A methionine on the face of a helix, flanked by nonpolar side chains and a scattering of aspartates, marked the binding site on the target, a response regulator receiver domain-containing protein from Pleomorphomonadaceae.

Target sequence: MTLRNILIVEDDPIFAMDLADMAWEAGCTPIGPAHCLQGALELASRHPIDLAVIDVNLSDGRTGLAVARLVQEQYGVRTIVLSGELPDPSALKAHEHVFVRKPVPPHVIREILAARPVDPDHAAAA

Starting minibinder, 67 residues: MTQEEVLRTPEGRRDYRRFVRRAERAMTDPKAREKFPFFSDETWAMARERMERMKAAARRVRGERAA

A model of the two together, with the target as the first chain:
């Protein structure tokens, strides 16, 4: 079983506990939560991160978009960005980030965390 | 919906009780706490405050129903 490290960037402790439970259910290790930009970058620098789940609104403002940009740019980390409003198209490029509108149905996050890197396995031969 | 409006439904009350039980257990039982190894002292303080606010909201809703 391959464990993935999932960075959680969220300042709501209830939702952070839910996200951590979902990561464990998927066989992943939840790292965080980080509540702000500085905390998120600090954790990303100290741990190998395979995927980050990031709320746009954090304790220091709407800094989650900056977190998503910086961890992708600096570490190549895939990011799932959670937003209560449609994202500003100029802030992040959609092909580099996945956006999920809040309130987040639990199954959407579970499916994303359970997804493996693509192994097409010769789908045409199935 | 407000927290109190959610707590007026059976589903909301069930979810509230589950959260409070999980939070209290994680704060007191080292084995349950191991599921949250990177939660800082600040995060746990925030969780405790949120739990106490939910308990207060639940008491208010219960008082309204009993009246």
């Amino acid at each position: 079983m391959t464990l993935r490290n999932i960075l959680i960037v969220e300042d709501d402790p209830i939702f952070a506990m839910d996200l951590a439970d979902m990561a464990w259910e998927a066989g992943c290790t939840p790292i965080g939560p980080a509540h702000c930009l500085q905390g998120a970058l600090e954790l990303a620098s100290r741990h190998p991160i395979d995927l980050a789940v990031i709320d746009v609104n954090l304790s220091d403002g709407r800094t989650g978009l900056a977190v998503a940009r910086l961890v992708q740019e600096q570490y190549g980390v895939r990011t799932i960005v959670l937003s209560g409003e449609l994202p500003d198209p100029s802030a992040l490029k959609a092909h580099e980030h996945v956006f999920v509108r809040k309130p987040v149905p639990p199954h959407v996050i579970r499916e994303i965390l359970a997804a493996r890197p693509v192994d097409p396995d010769h789908a045409a031969a199935a | 919906m407000t927290q109190e409006e959610v707590l007026r439904t059976p589903e909301g009350r069930r979810d509230y009780r589950r959260f409070v039980r999980r939070a209290e257990r994680a704060m007191t039982d080292p084995k349950a706490r191991e599921k949250f190894p990177f939660f800082s002292d600040e995060t746990w303080a925030m969780a405790r405050e949120r739990m106490e606010r939910m308990k207060a909201a639940a008491r208010r809703v219960r008082g309204e129903r009993a009246a």

Every structure and outcome here was computed, and nothing was measured.

In the starting model, that methionine, target M17, met R22 from the binder's second helix and F36 and F39 from a binder loop. The binder's fourth helix ran past target D12, P13, I14, P33 and H35. Each variant was compared with the parent sequence, meaning the best design up to that point, and all substitutions were in the binder.

R50W, in the fourth helix, ranked worse. The arginine had formed a salt bridge with target D12 and lain against I14, whereas the tryptophan variant could not be placed reliably. A bulky neutral ring was probably a poor replacement for a flexible cation beside an aspartate.

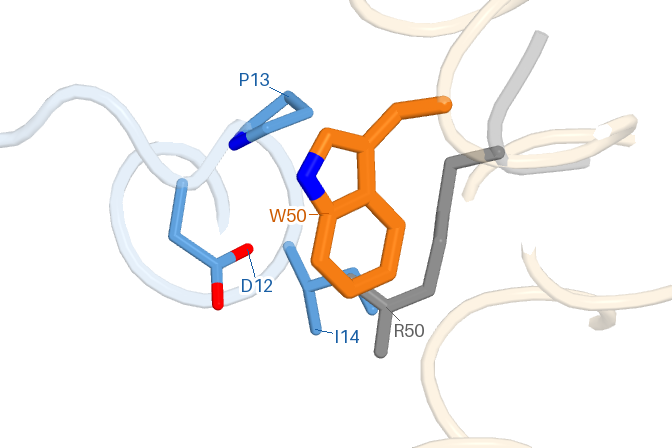
R50W near target D12, P13 and I14, with the old side chain gray, the new one orange and target residues blue. Each close-up shows one of several predicted models, with close polar atoms joined by dashes; the discussion ignores those that don't recur across predictions.

The predicted effect of R22E, in the second helix, was negative. R22 had paired with target D18 and D21 and hydrogen-bonded to the backbone of M17. Glutamate left the binding arrangement uncertain, plausibly because it brought negative charge to an acidic patch.

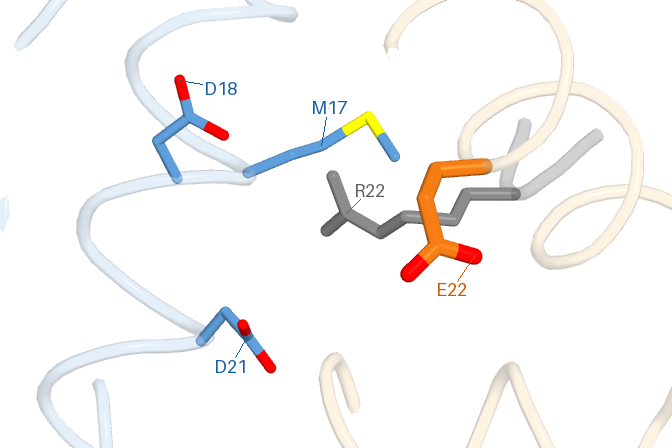
R22E beside target M17, D18 and D21.

M54I, in the fourth helix, ranked better and entered the parent sequence. Both side chains only grazed target I14, but binder Y16 now reached I14 and binder F19 reached target P13. The benefit may have come indirectly, through how the helices settled.

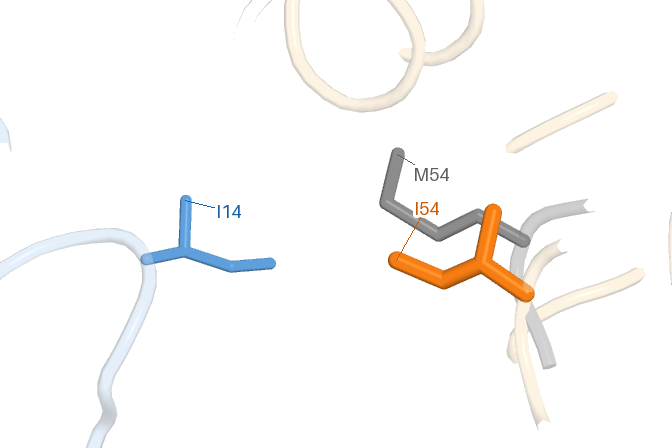
M54I beside target I14.

The loop substitution K35P ranked far worse. Lysine had supplied a salt bridge to target D21 and a backbone hydrogen bond to W24, and the variant had no dependable placement. Proline removes the charge and restricts the backbone, which the loop apparently tolerated poorly in this sequence.

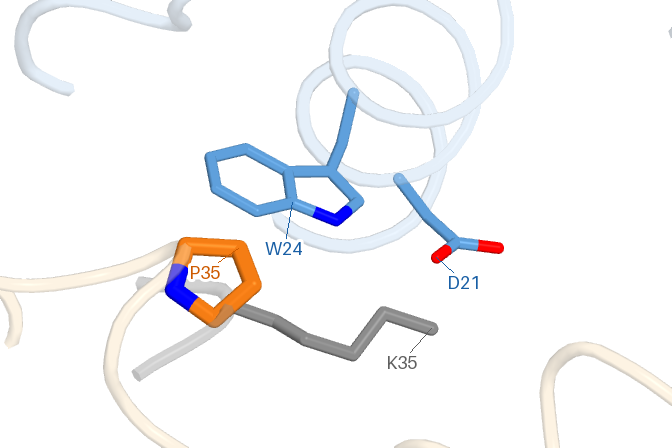
K35P beside target D21 and W24.

Together, T43S and I54M had a negative predicted effect. In the fourth helix, serine kept the hydrogen bond to target H35 and the contact with P33, but lost threonine's packing against H35. Binder Y16 also left target I14. Since I54M undid an earlier gain, serine could not be assigned the blame.

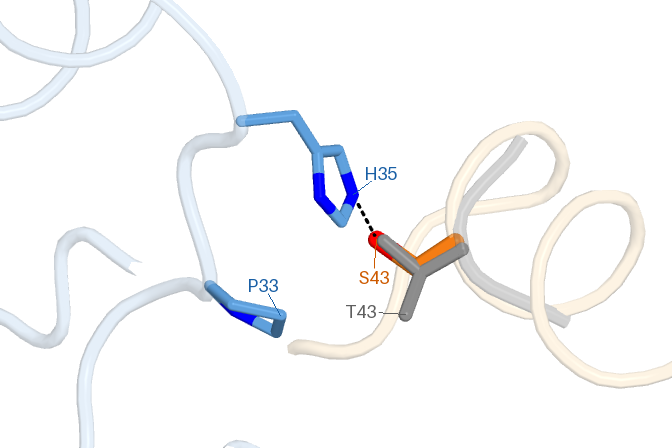
T43S beside target P33 and H35.

A variant combining R22N and F36W ranked about level with the parent sequence and was not kept. Asparagine gave up the salt bridges to target D18 and D21, while tryptophan held M17 but not A20. Either those bridges were dispensable or the larger ring compensated for them.

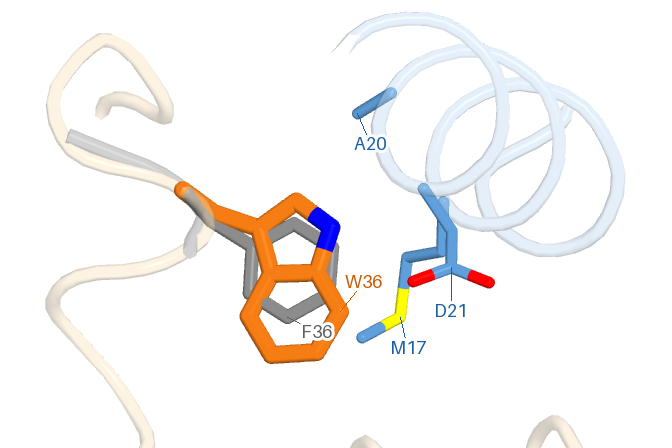
F36W beside target M17, A20 and D21.

With F36V, the design ranked far worse. Phenylalanine had covered target M17 and A20, whereas valine made no lasting contact, and other binder residues lost their hold on target D21, W24 and H35. The short, branched side chain probably lacked the reach to seat the loop.

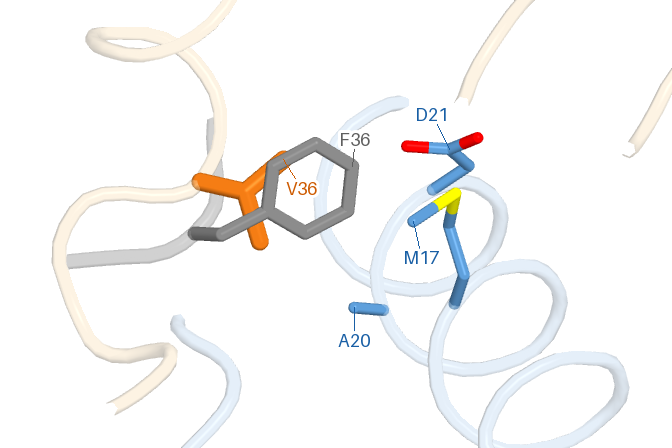
F36V beside target M17, A20 and D21.

F38L, further along the loop, had a strongly negative predicted effect. The ring had rested on target I31, G32 and H47, and leucine yielded no trustworthy complex. This suggested that the patch needed a broad, flat side chain as well as a nonpolar one.

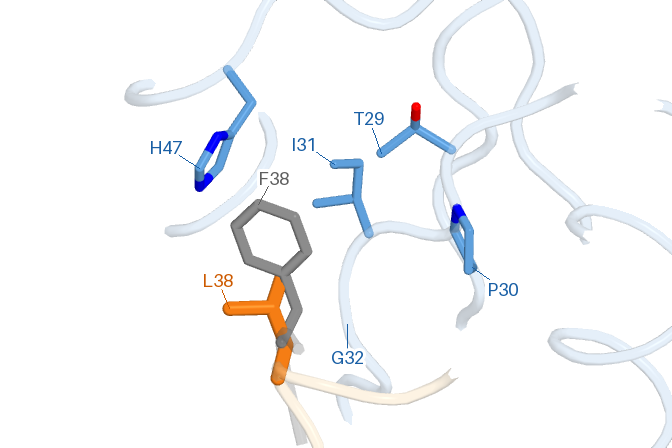
F38L near target I31, G32 and H47.

For A47V, in the fourth helix, the predicted effect was positive, and valine joined I54 in the parent sequence. Alanine had merely brushed target P13, but valine reached M17, perhaps filling spare room beside it. Nearby contacts shifted: binder F39 moved from target A16 to A20, binder M46 replaced F19 against target P13, and binder K35 lost its backbone hydrogen bond to target W24.

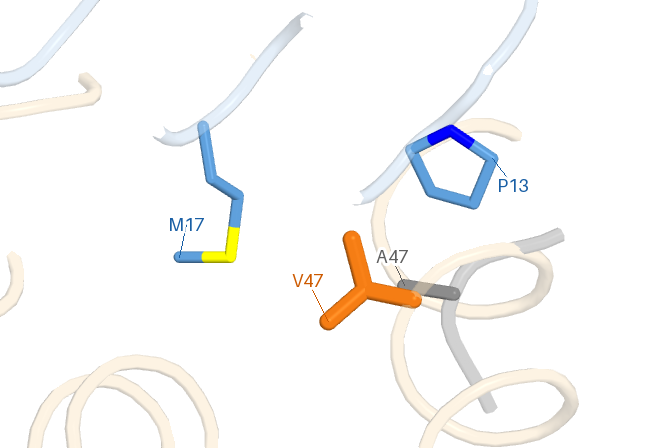
A47V beside target P13 and M17.

Repeated in this new parent sequence, F38L ranked worse. Phenylalanine had spanned target T29, I31, G32 and H47, while leucine touched only I31, supporting the idea that a ring covered this surface more fully.

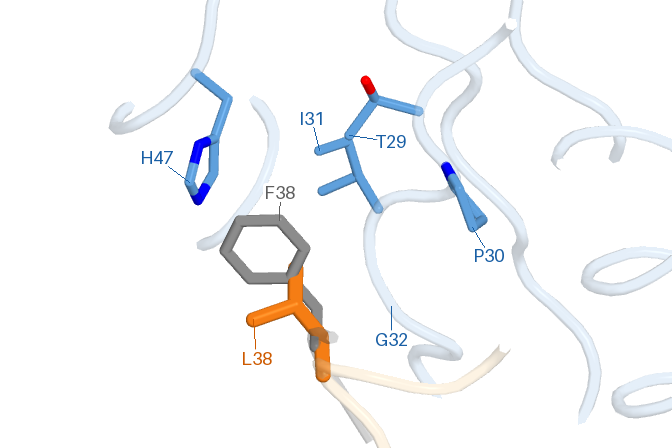
F38L near target T29, I31, G32 and H47.

The pair A23L and F38Y ranked far worse. In the second helix, alanine had scarcely met target M17, whereas leucine pressed against I14 and M17. Tyrosine kept the ring's contacts except target T29. Meanwhile binder Y16 lost target I14, and binder F19 and W44 lost M17. Leucine may have crowded out its neighbours, though this variant did not separate the two substitutions.

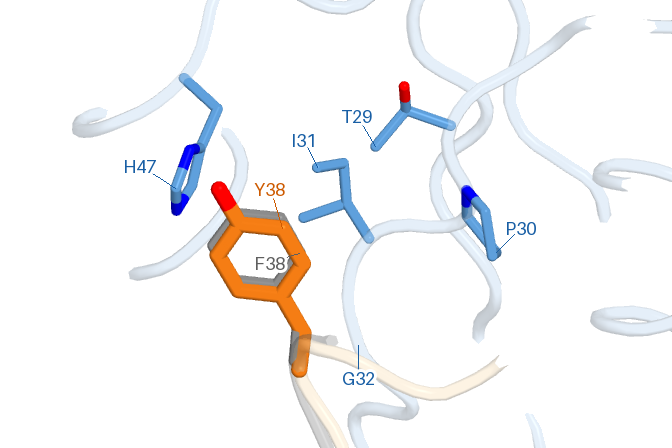
F38Y near target T29, I31, G32 and H47.

A23Q alone had a large negative predicted effect. Glutamine, like alanine, only skimmed target M17, and binder M46 lost target P13. Those modest changes did not explain so large a drop, although position 23 may have had little room for a longer side chain.

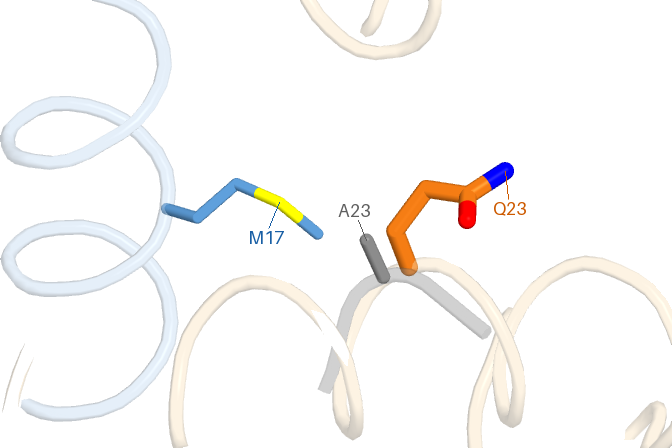
A23Q beside target M17.

Combining R18K with F38T gave a variant that ranked worse. In the second helix, lysine failed to maintain arginine's salt bridge to target D18. Threonine hydrogen-bonded to the backbone of target P30 and G32 and still touched I31 and G32, but gave up T29 and H47. Losses at either position could have outweighed the new bonds.

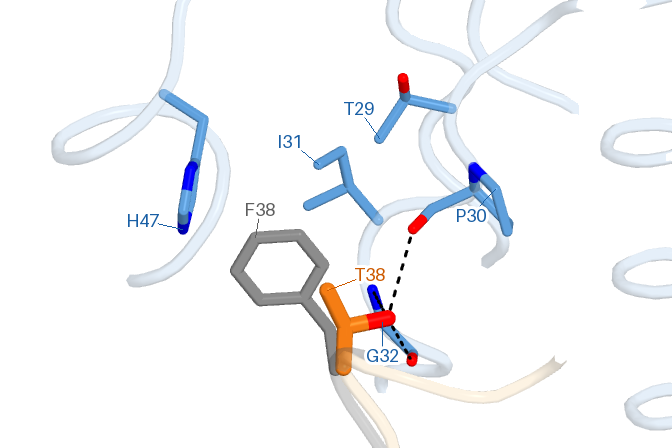
F38T near target T29, P30, I31, G32 and H47.

F19H with F39G ranked far worse. F19, in the second helix, had covered target I14 and M17. F39 had lain against target M17, A20 and P33, its backbone hydrogen-bonded to that of G32. With a more polar ring at one position and no side chain at the other, no reliable complex emerged, and either change could have been responsible.

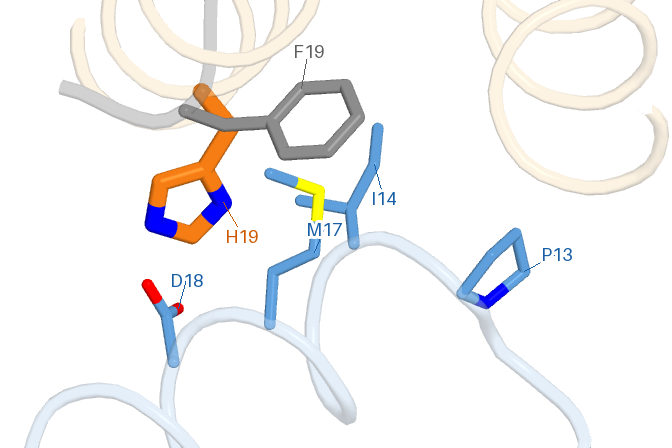
F19H near target P13, I14, M17 and D18.

The predicted effect of F19R was negative. Arginine kept target I14 and added a salt bridge to D18, but lost M17. Binder R22 rearranged and A23 met target M17, while binder Y16 and K35 came away from target I14 and W24, respectively. The added charge pair apparently did not repay the disturbed packing.

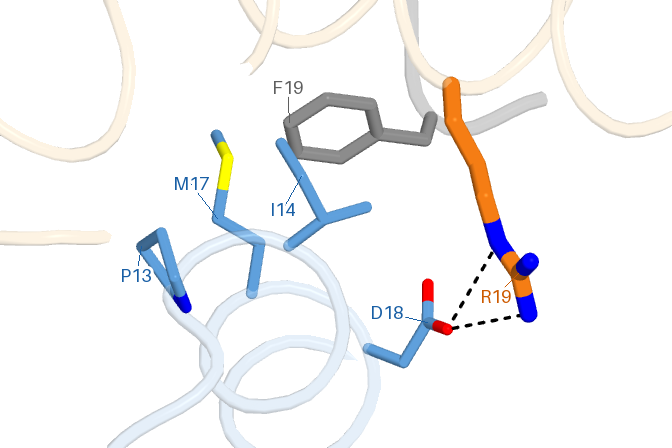
F19R near target P13, I14, M17 and D18.

On its own, F39S ranked far worse. Without the ring against target M17, A20 and P33, the binder's position became uncertain. Serine could in principle make the same backbone bond to target G32, so the missing nonpolar bulk was the likelier cause.

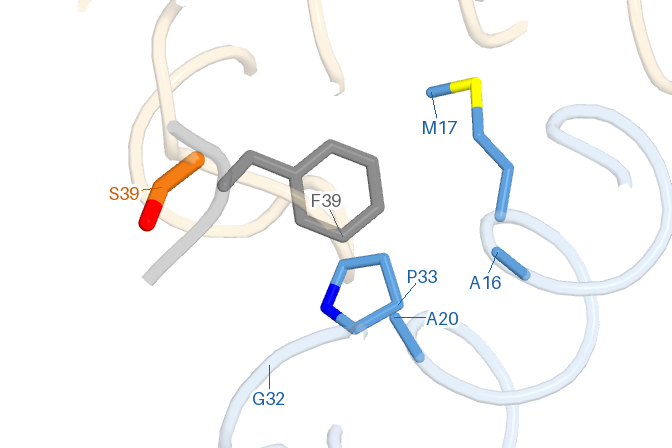
F39S, laid onto the parent sequence's pose, near target M17, A20, G32 and P33.

F36Y was roughly neutral, and the parent sequence stayed unchanged. Tyrosine preserved the packing on target M17 and A20 and added contact and a hydrogen bond with D21, while binder W44 lost target M17. The ring seemed to be what mattered, with no net return from the hydroxyl.

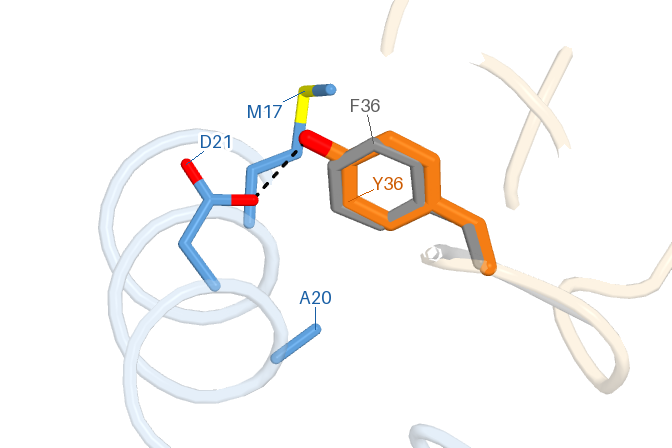
F36Y beside target M17, A20 and D21.

T43L produced a strongly negative predicted effect. Leucine still touched target P33 but could not reproduce threonine's hydrogen bond to H35. Binder E42 bonded to that histidine instead, while binder R22 and M46 lost packing on target M17 and P13, respectively. A small hydroxyl-bearing residue probably fitted this spot better.

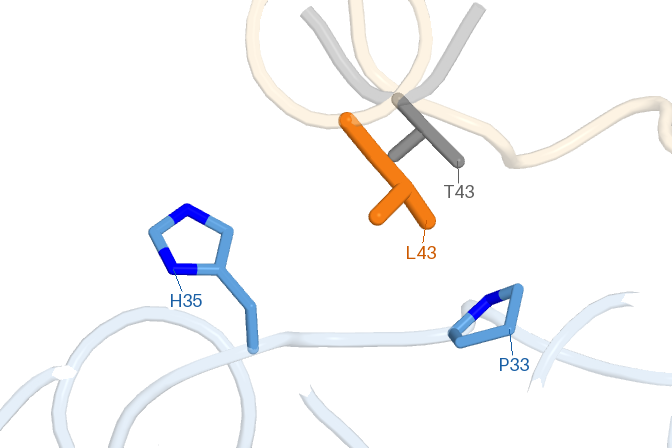
T43L beside target P33 and H35.

K35P and F38Y together ranked better, and both were kept. Proline stayed against target W24 but gave up lysine's salt bridge to D21, and tyrosine retained target T29, I31 and H47 but not G32. Binder F36 gained contact with target D21, while binder R22 lost its bridge to target D18 and its packing on M17 and D21. These contacts did not readily explain the gain. Each substitution had appeared in a far worse variant, proline without V47 or Y38, and tyrosine alongside L23, so their effects appeared to depend on the surrounding sequence.

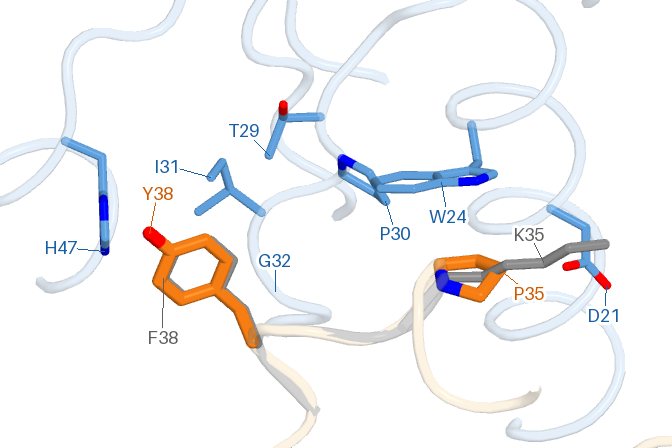
K35P and F38Y near target D21, W24, T29, I31 and H47.

That variant was the best overall. It carried K35P, F38Y, A47V and M54I, ranked far better than the starting design, and had a confidently predicted interface.

Final sequence: MTQEEVLRTPEGRRDYRRFVRRAERAMTDPKAREPFPYFSDETWAMVRERMERIKAAARRVRGERAA

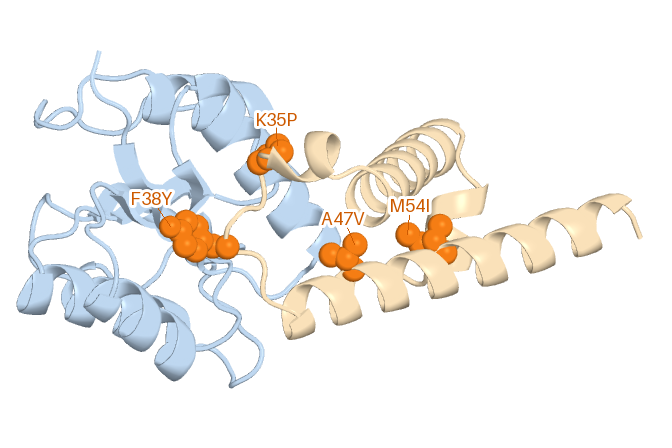
The final complex, with the target pale blue, the binder pale orange and side chains that differ from the start as orange spheres.

Taken together, the predictions favored a nonpolar collar around target M17, built from binder F19, F36, F39 and V47, with tyrosine tolerated at position 36. They also favored an aromatic ring at binder position 38 against target I31 and H47, threonine at 43 to hydrogen-bond with target H35, and isoleucine at 54 on the periphery. Binder R18, R22 and R50 paired with target D18, D21 and D12, respectively, although R22 could be replaced by asparagine when W36 was present. Proline at binder position 35 was favored only in the company of V47 and Y38. The changes to avoid, by these predictions, were replacing the loop's aromatic rings with smaller side chains, placing a polar residue at 19, enlarging A23, putting an acid at 22, and introducing bulky nonpolar residues at 43 or 50.